The MoaD/ThiS family protein from Xylanibacillus composti poses a problem of mixed chemistry. The site is mostly loops, with a little strand, and its greasy side chains lie among acidic ones and exposed backbone. A binder has to cover the grease without stranding polar groups that would otherwise bond to water.

Target sequence: MKVMFSANGKLREALKGDVELYIEASSCSLHDAIRLVGEQLQPGQRDLLLDEDQHTVHQHILLAVNDEMVTEDEWLRDGDRISVLMPMAGG

Starting binder sequence: HRQEETAEERRERFLRKLEILREFVEANAEEGLYGEERFDRLFESLARYFERETGDPEEAKLFRRQVETLREEFHELMAAAEGERRRRRHRRR

Predicted starting complex, target first:
């Protein structure tokens, strides 16, 4: 399947914009897709998105699929648009 | 470690989500990249998400009121961004 991954702030800069993910699995959770994106990041950048101790998305981050807020457990479909919104940190 | 979240912890978690949405609205209102319809969907979705998570109608009502307050601020932010673009056109006087 193919999905679009969009973020804001420093994560957007680290990813250099929107990212198309090609996932060979017939089923994929939002958590799995986020982990795949994390693997493309340097370890220091990955901390923006994931809690290293538990490998979960930071609880304050907003997760949306097709502009509807969801949990990490949401199942993805081909063509889905993932949005990850995080604090701008005033910086 | 599991879903043993207190009502207060849940409320705090969702208030932080609302703050992130506020920051996102402020950042995008100046650029004009995202229309009101997209933001309306996000606001409504956050309110519904809390309603599903809390299971408490009174908590859901309170949170929805906070979401509606932010939607009013969004209208004001969009008006301010329009005024700023207009001032930018008048800067060279």
């Amino acid at each position: 399947m193919k999905v679009m991954f969009s973020a804001n702030g420093k994560l957007r800069e680290a990813l250099k914009g929107d990212v198309e993910l090609y996932i060979e699995a017939s089923s994929c959770s939002l958590h799995d897709a986020i982990r795949l994106v994390g693997e493309q990041l340097q370890p220091g950048q990955r901390d923006l998105l994931l809690d290293e101790d538990q490998h979960t998305v930071h609880q304050h981050i907003l997760l949306a699929v097709n502009d509807e807020m969801v949990t990490e457990d949401e199942w993805l479909r081909d063509g889905d648009r993932i949005s990850v919104l995080m604090p701008m940190a005033g910086g | 470690h599991r879903q043993e979240e207190t009502a207060e912890e849940r409320r705090e978690r969702f208030l932080r989500k609302l703050e992130i949405l506020r920051e996102f609205v402020e950042a995008n209102a100046e650029e004009g990249l995202y229309g009101e319809e997209r933001f309306d969907r996000l606001f409504e979705s956050l309110a519904r998400y809390f309603e599903r998570e809390t299971g408490d109608p009174e908590e859901a009502k309170l949170f929805r009121r906070q979401v509606e307050t932010l939607r009013e601020e969004f209208h004001e932010l969009m008006a301010a961004a329009e005024g700023e673009r207009r001032r930018r056109r008048h800067r060279r006087r």

Nothing here is measured in a lab: the structures are modelled, and each outcome is a computed judgment of the interface. Every trial makes replacements in the template, the best binder so far, and is compared with it.

## Trial 1: I20T

Problem: If we swap in I20T, does the modelled binder hold the target any differently?

Solution: Yes, it is predicted to hold on better. In helix 1, I20 rests against target H60, L62, L85, M86 and P87. Threonine gives up L85 but hydrogen-bonds to the H60 backbone, while binder L21 reaches target L62. A small side chain offering both a methyl and a hydroxyl seems to suit this mixed patch. T20 enters the template.

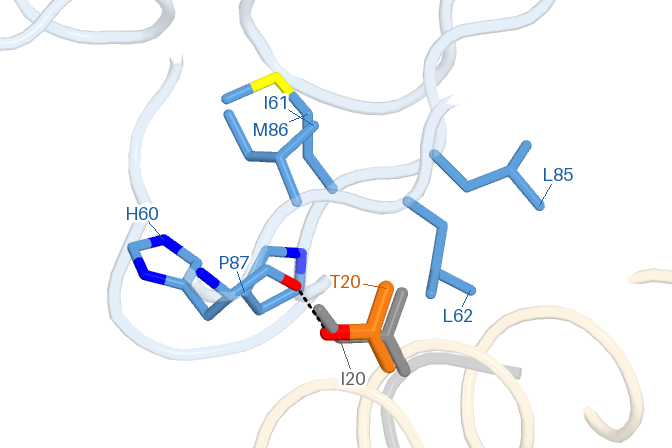
I20T beside target H60, L62, M86 and P87, with the old side chain gray, the new one orange and target residues blue. The close-ups each come from a single predicted structure, whose polar contacts are dashed; the discussion ignores those that don't recur across predictions.

## Trial 2: R16A and L77R

Problem: If R16A and L77R were made, would predicted binding suffer?

Solution: No, it would actually improve in the model. In helix 1, alanine touches target H60 just as arginine does. Position 77, in helix 3, has no lasting target contact either way. The contacts leave the gain unexplained, and both replacements are carried forward.

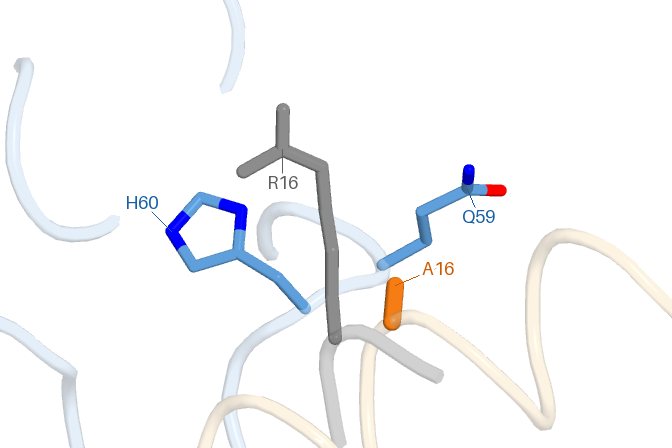
R16A beside target Q59 and H60.

## Trial 3: E12Y, A16K and L42I

Problem: Do E12Y, A16K and L42I make the modelled association less stable?

Solution: Yes, it is predicted to be less stable. Y12 loses a faint contact with target Q59, and K16 still meets target H60. In helix 2, I42 keeps target M69 but loses D67, perhaps because isoleucine branches closer to the backbone. No single replacement can be blamed, and none is kept.

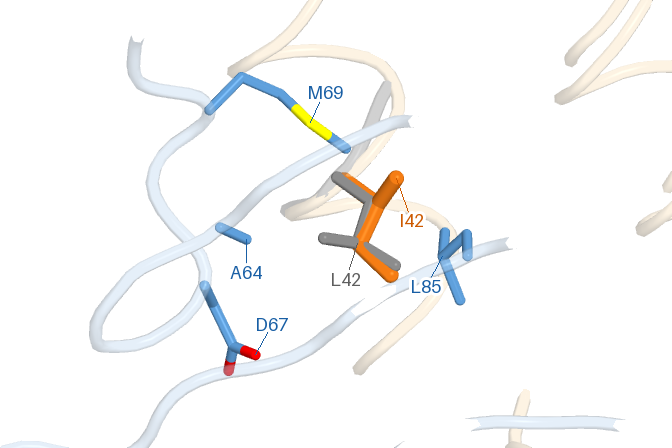
L42I beside target D67 and M69.

## Trial 4: T20A and R48H

Problem: With T20A and R48H swapped in, does the predicted hold change?

Solution: Yes, it weakens drastically, and the model cannot place the binder reliably. Alanine lacks the hydroxyl that bonds to target H60, and histidine, shorter and mostly neutral, is unlikely to sustain R48's salt bridge from helix 2 to target E68. Either loss could be responsible. The template stands.

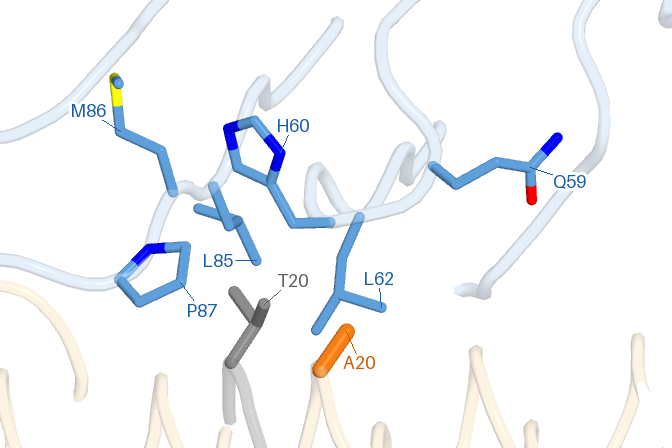
T20A beside target H60, L62, M86 and P87.

## Trial 5: E12R

Problem: If E12R were made, would modelled binding suffer?

Solution: No, it is expected to hold steady. E12 in helix 1 only grazes target Q59, and arginine finds no regular partner, so charge here seems to matter little. E12 stays.

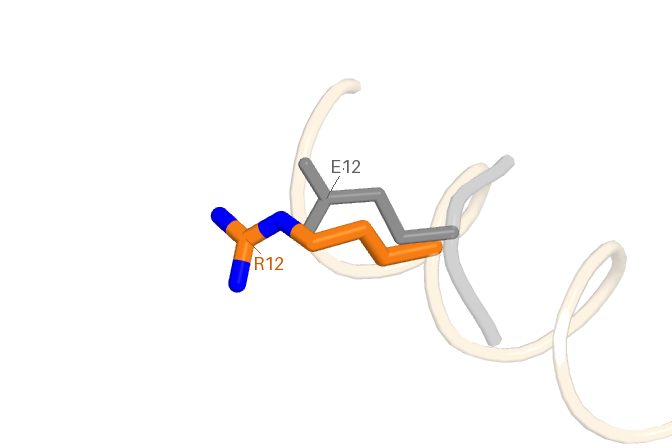
E12R, with no target residue near enough to draw.

## Trial 6: A16V and E53G

Problem: Do A16V and E53G destabilize the predicted association?

Solution: Yes, the modelled complex is much less stable. V16 still touches target H60, while G53 loses a glancing contact with target T71. Binder R13 and Y49 also let go of target Q59 and V70, respectively. Valine and glycine both favor helices less than the residues they replace, which might unsettle helices 1 and 2. Neither is kept.

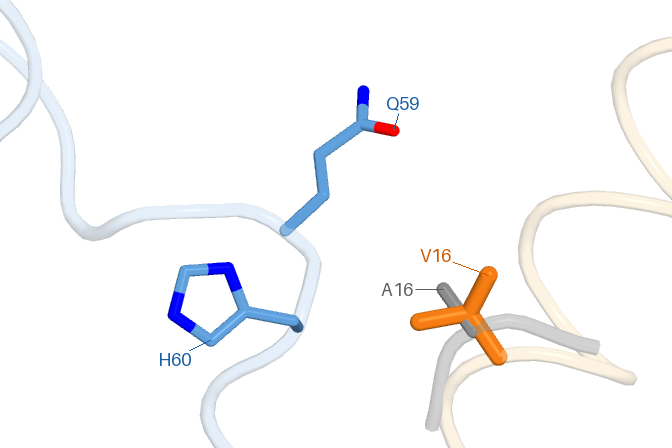
A16V beside target Q59 and H60.

## Trial 7: L15F, E23Q and F24V

Problem: If we swap in L15F, E23Q and F24V, is the computed hold any different?

Solution: Yes, the binder is predicted to hold on better. Along helix 1, position 15 stays clear of the target. Q23 trades contact with target P87 for a hydrogen bond to the A89 backbone. F24 leans on target N8 and L85, whereas V24 only brushes these, M86 and M88. Binder R38 also gains a hydrogen bond to target S83. The new bonds may outweigh the lighter packing, though the credit cannot be divided. All three join the template.

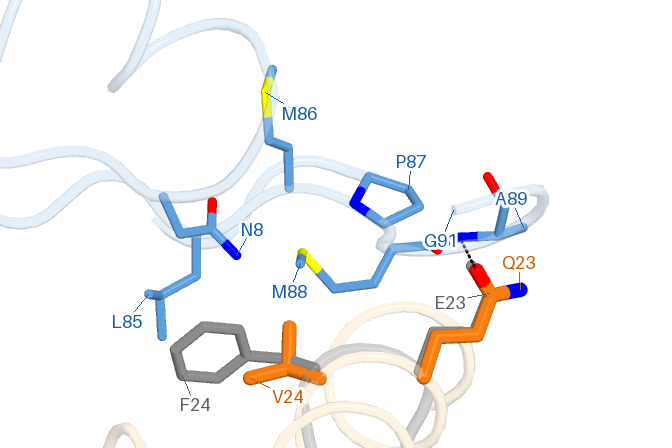
F24V and E23Q beside target N8, L85, P87 and A89.

## Trial 8: S45A and Y49L

Problem: Would S45A with Y49L hurt predicted binding?

Solution: Yes, it would suffer badly in the model. In helix 2, A45 still touches target M69 but loses serine's hydrogen bond to that backbone and its contact with E68. Y49 covers target M69 and V70, while L49 merely skims M69. Binder L46 loses M69 too, suggesting a loosened grip on this loop. The template is unchanged.

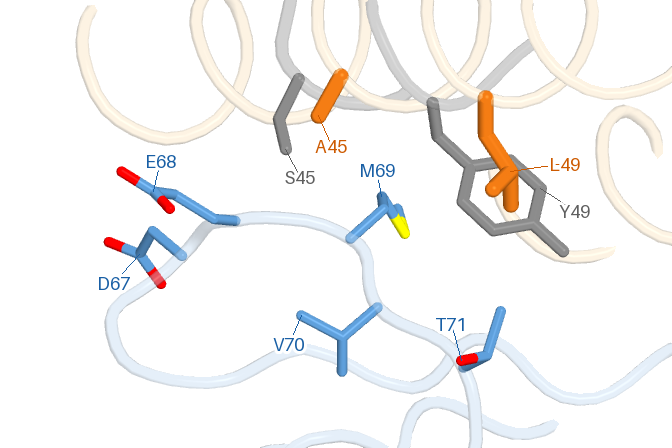
S45A and Y49L beside target E68, M69 and V70.

## Trial 9: K17Q

Problem: Does K17Q make the computed association less stable?

Solution: Yes, predicted stability falls. From helix 1, K17 lies against target L62 and hydrogen-bonds to the Q59 and I61 backbone. Glutamine keeps Q59 and L62 and adds H60, but misses I61, and binder L46 and Y49 come off target M69. Lysine's reach and charge probably suit the backbone carbonyls better. K17 stays.

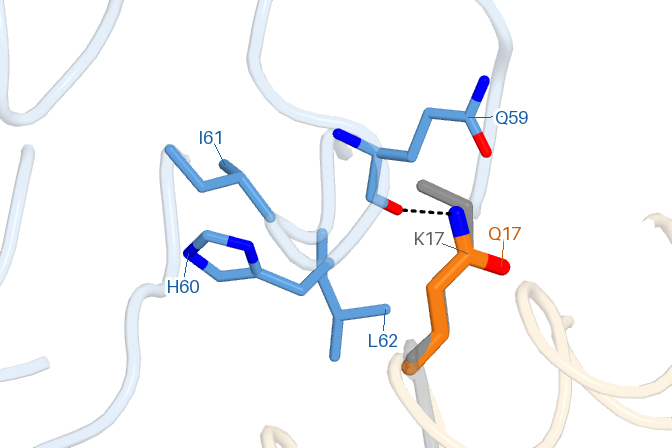
K17Q beside target Q59, H60, I61 and L62.

## Trial 10: L46W

Problem: If we swap in L46W, does the modelled hold change?

Solution: Yes, it is predicted to be far weaker. L46 in helix 2 sits against target M69, and tryptophan touches L62 as well. Despite that extra contact, the large ring may crowd the space between binder and target. L46 stays.

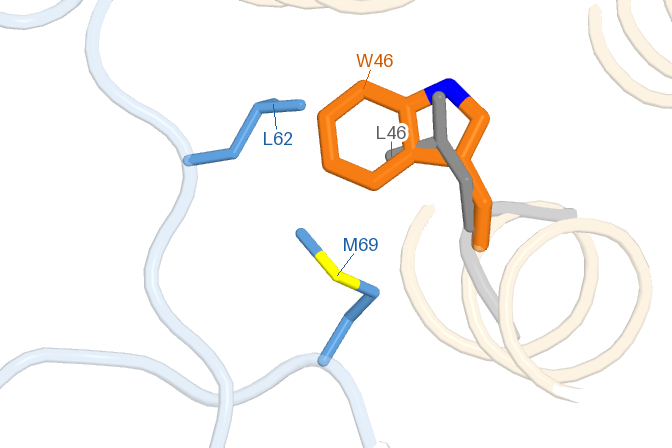
L46W beside target L62 and M69.

## Trial 11: R13K and Y49L

Problem: If R13K and Y49L were made, would computed binding suffer?

Solution: No, it is predicted to hold steady. K13 preserves contact with target Q59, and L49 now covers target M69, V70 and T71. Leucine can evidently serve here, which points toward S45A as the trouble in trial 8, though that replacement is not tested alone. The template stands.

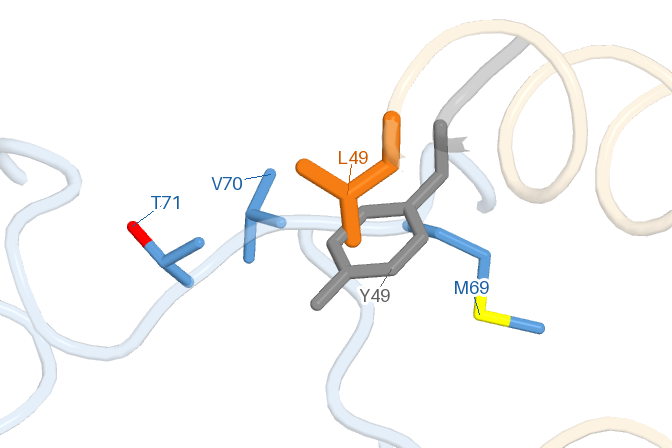
Y49L beside target M69, V70 and T71.

## Trial 12: E58D

Problem: Does E58D make the modelled association less stable?

Solution: No, predicted stability is about the same. This helix 3 position keeps its charge, and neither side chain engages the target. E58 stays.

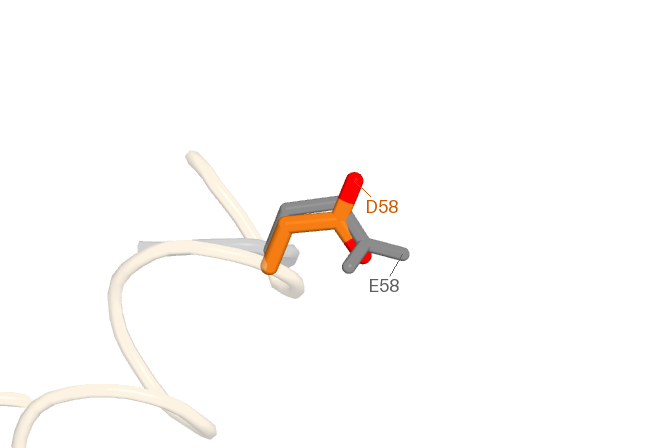
E58D, with no target residue in range to draw.

## Trial 13: E5L

Problem: With E5L swapped in, does the predicted hold differ?

Solution: Yes, the modelled binder loses some hold. Neither residue at this loop position settles against the target. Binder R13 even gains a hydrogen bond to target Q59, and Y49 reaches target T71, so the contacts do not explain the decline. E5 stays.

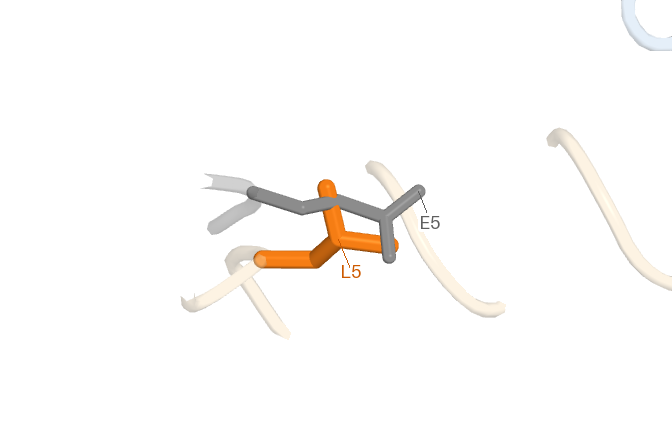
E5L, with no target residue close enough to show.

## Trial 14: K17L

Problem: If K17L were made, would predicted binding suffer?

Solution: Yes, it would in the model. Leucine still lies on target L62 but cannot hydrogen-bond to the Q59 and I61 backbone, and binder R38 loses its bond to target S83. As with glutamine, the missing charged tip is the likely cost. K17 stays.

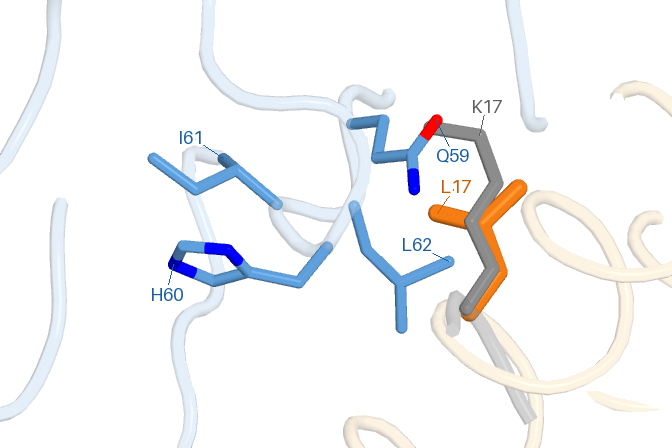
K17L beside target Q59, I61 and L62.

## Trial 15: T20M

Problem: Does T20M destabilize the modelled association?

Solution: Yes, it is predicted to be much less stable. Methionine touches target H60 and L62 but loses the backbone hydrogen bond, along with M86 and P87. The binder shifts, lifting its A16 off target H60 and its Y49 off target M69 and V70. The longer side chain probably fits poorly. T20 stays.

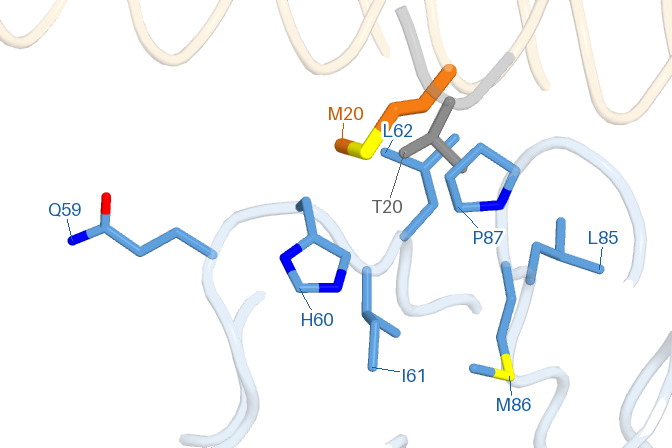
T20M beside target H60, L62, M86 and P87.

## Trial 16: L46Y

Problem: If we swap in L46Y, does the computed hold change?

Solution: Yes, it is predicted to weaken sharply. Like tryptophan, tyrosine adds target L62 to the M69 contact, but binder L42 loses target M69 and Y49 loses target V70. Again an aromatic ring appears too bulky. L46 stays.

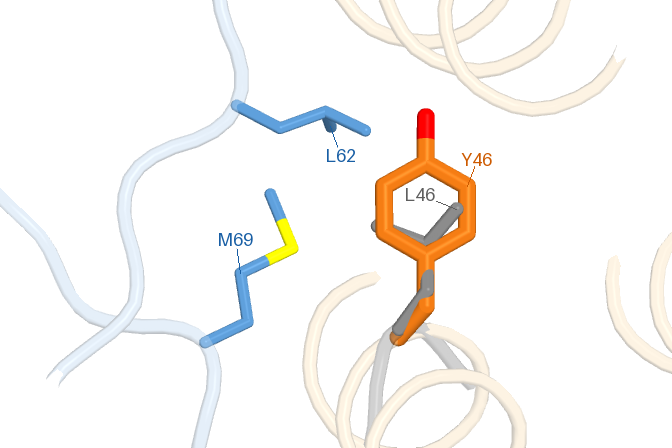
L46Y beside target L62 and M69.

## What this target wants

The best design is the template from trial 7, carrying L15F, R16A, I20T, E23Q, F24V and L77R. Its interface is modelled with confidence, and its predicted binding is far better than the starting binder's.

Final sequence: HRQEETAEERRERFFAKLETLRQVVEANAEEGLYGEERFDRLFESLARYFERETGDPEEAKLFRRQVETLREEFHERMAAAEGERRRRRHRRR

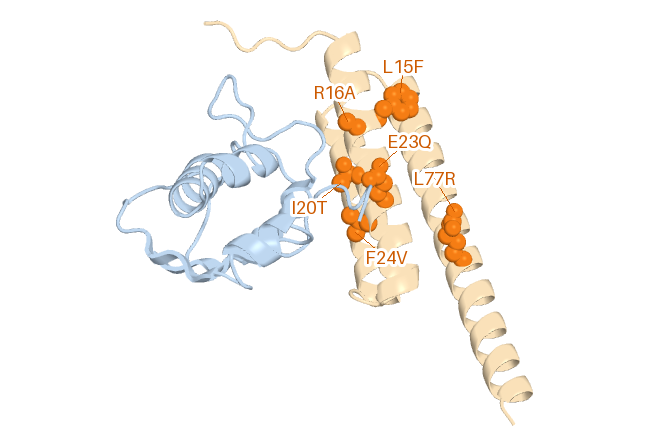
The final complex, with the target pale blue, the binder pale orange and the replaced side chains as orange spheres.

On helix 1, the predictions favor side chains that hydrogen-bond to the target's loop backbone: lysine at 17 for Q59 and I61, and compact threonine at 20 for H60, both also covering L62. Binder Q23 bonds to target A89 in the same way, though its contribution is not isolated.

On helix 2, the favored arrangement surrounds target M69 with binder L42, L46, tyrosine or leucine at 49, and S45, whose hydroxyl bonds to the backbone. Arginines meet the target's acids, R38 and R41 at D67 and R48 and R52 at E68, although none is tested alone.

The predictions argue against aromatic rings at binder position 46, purely greasy side chains at 17 or 20, and, less certainly, removing the hydroxyl at 45 or putting helix-weakening residues beside the interface.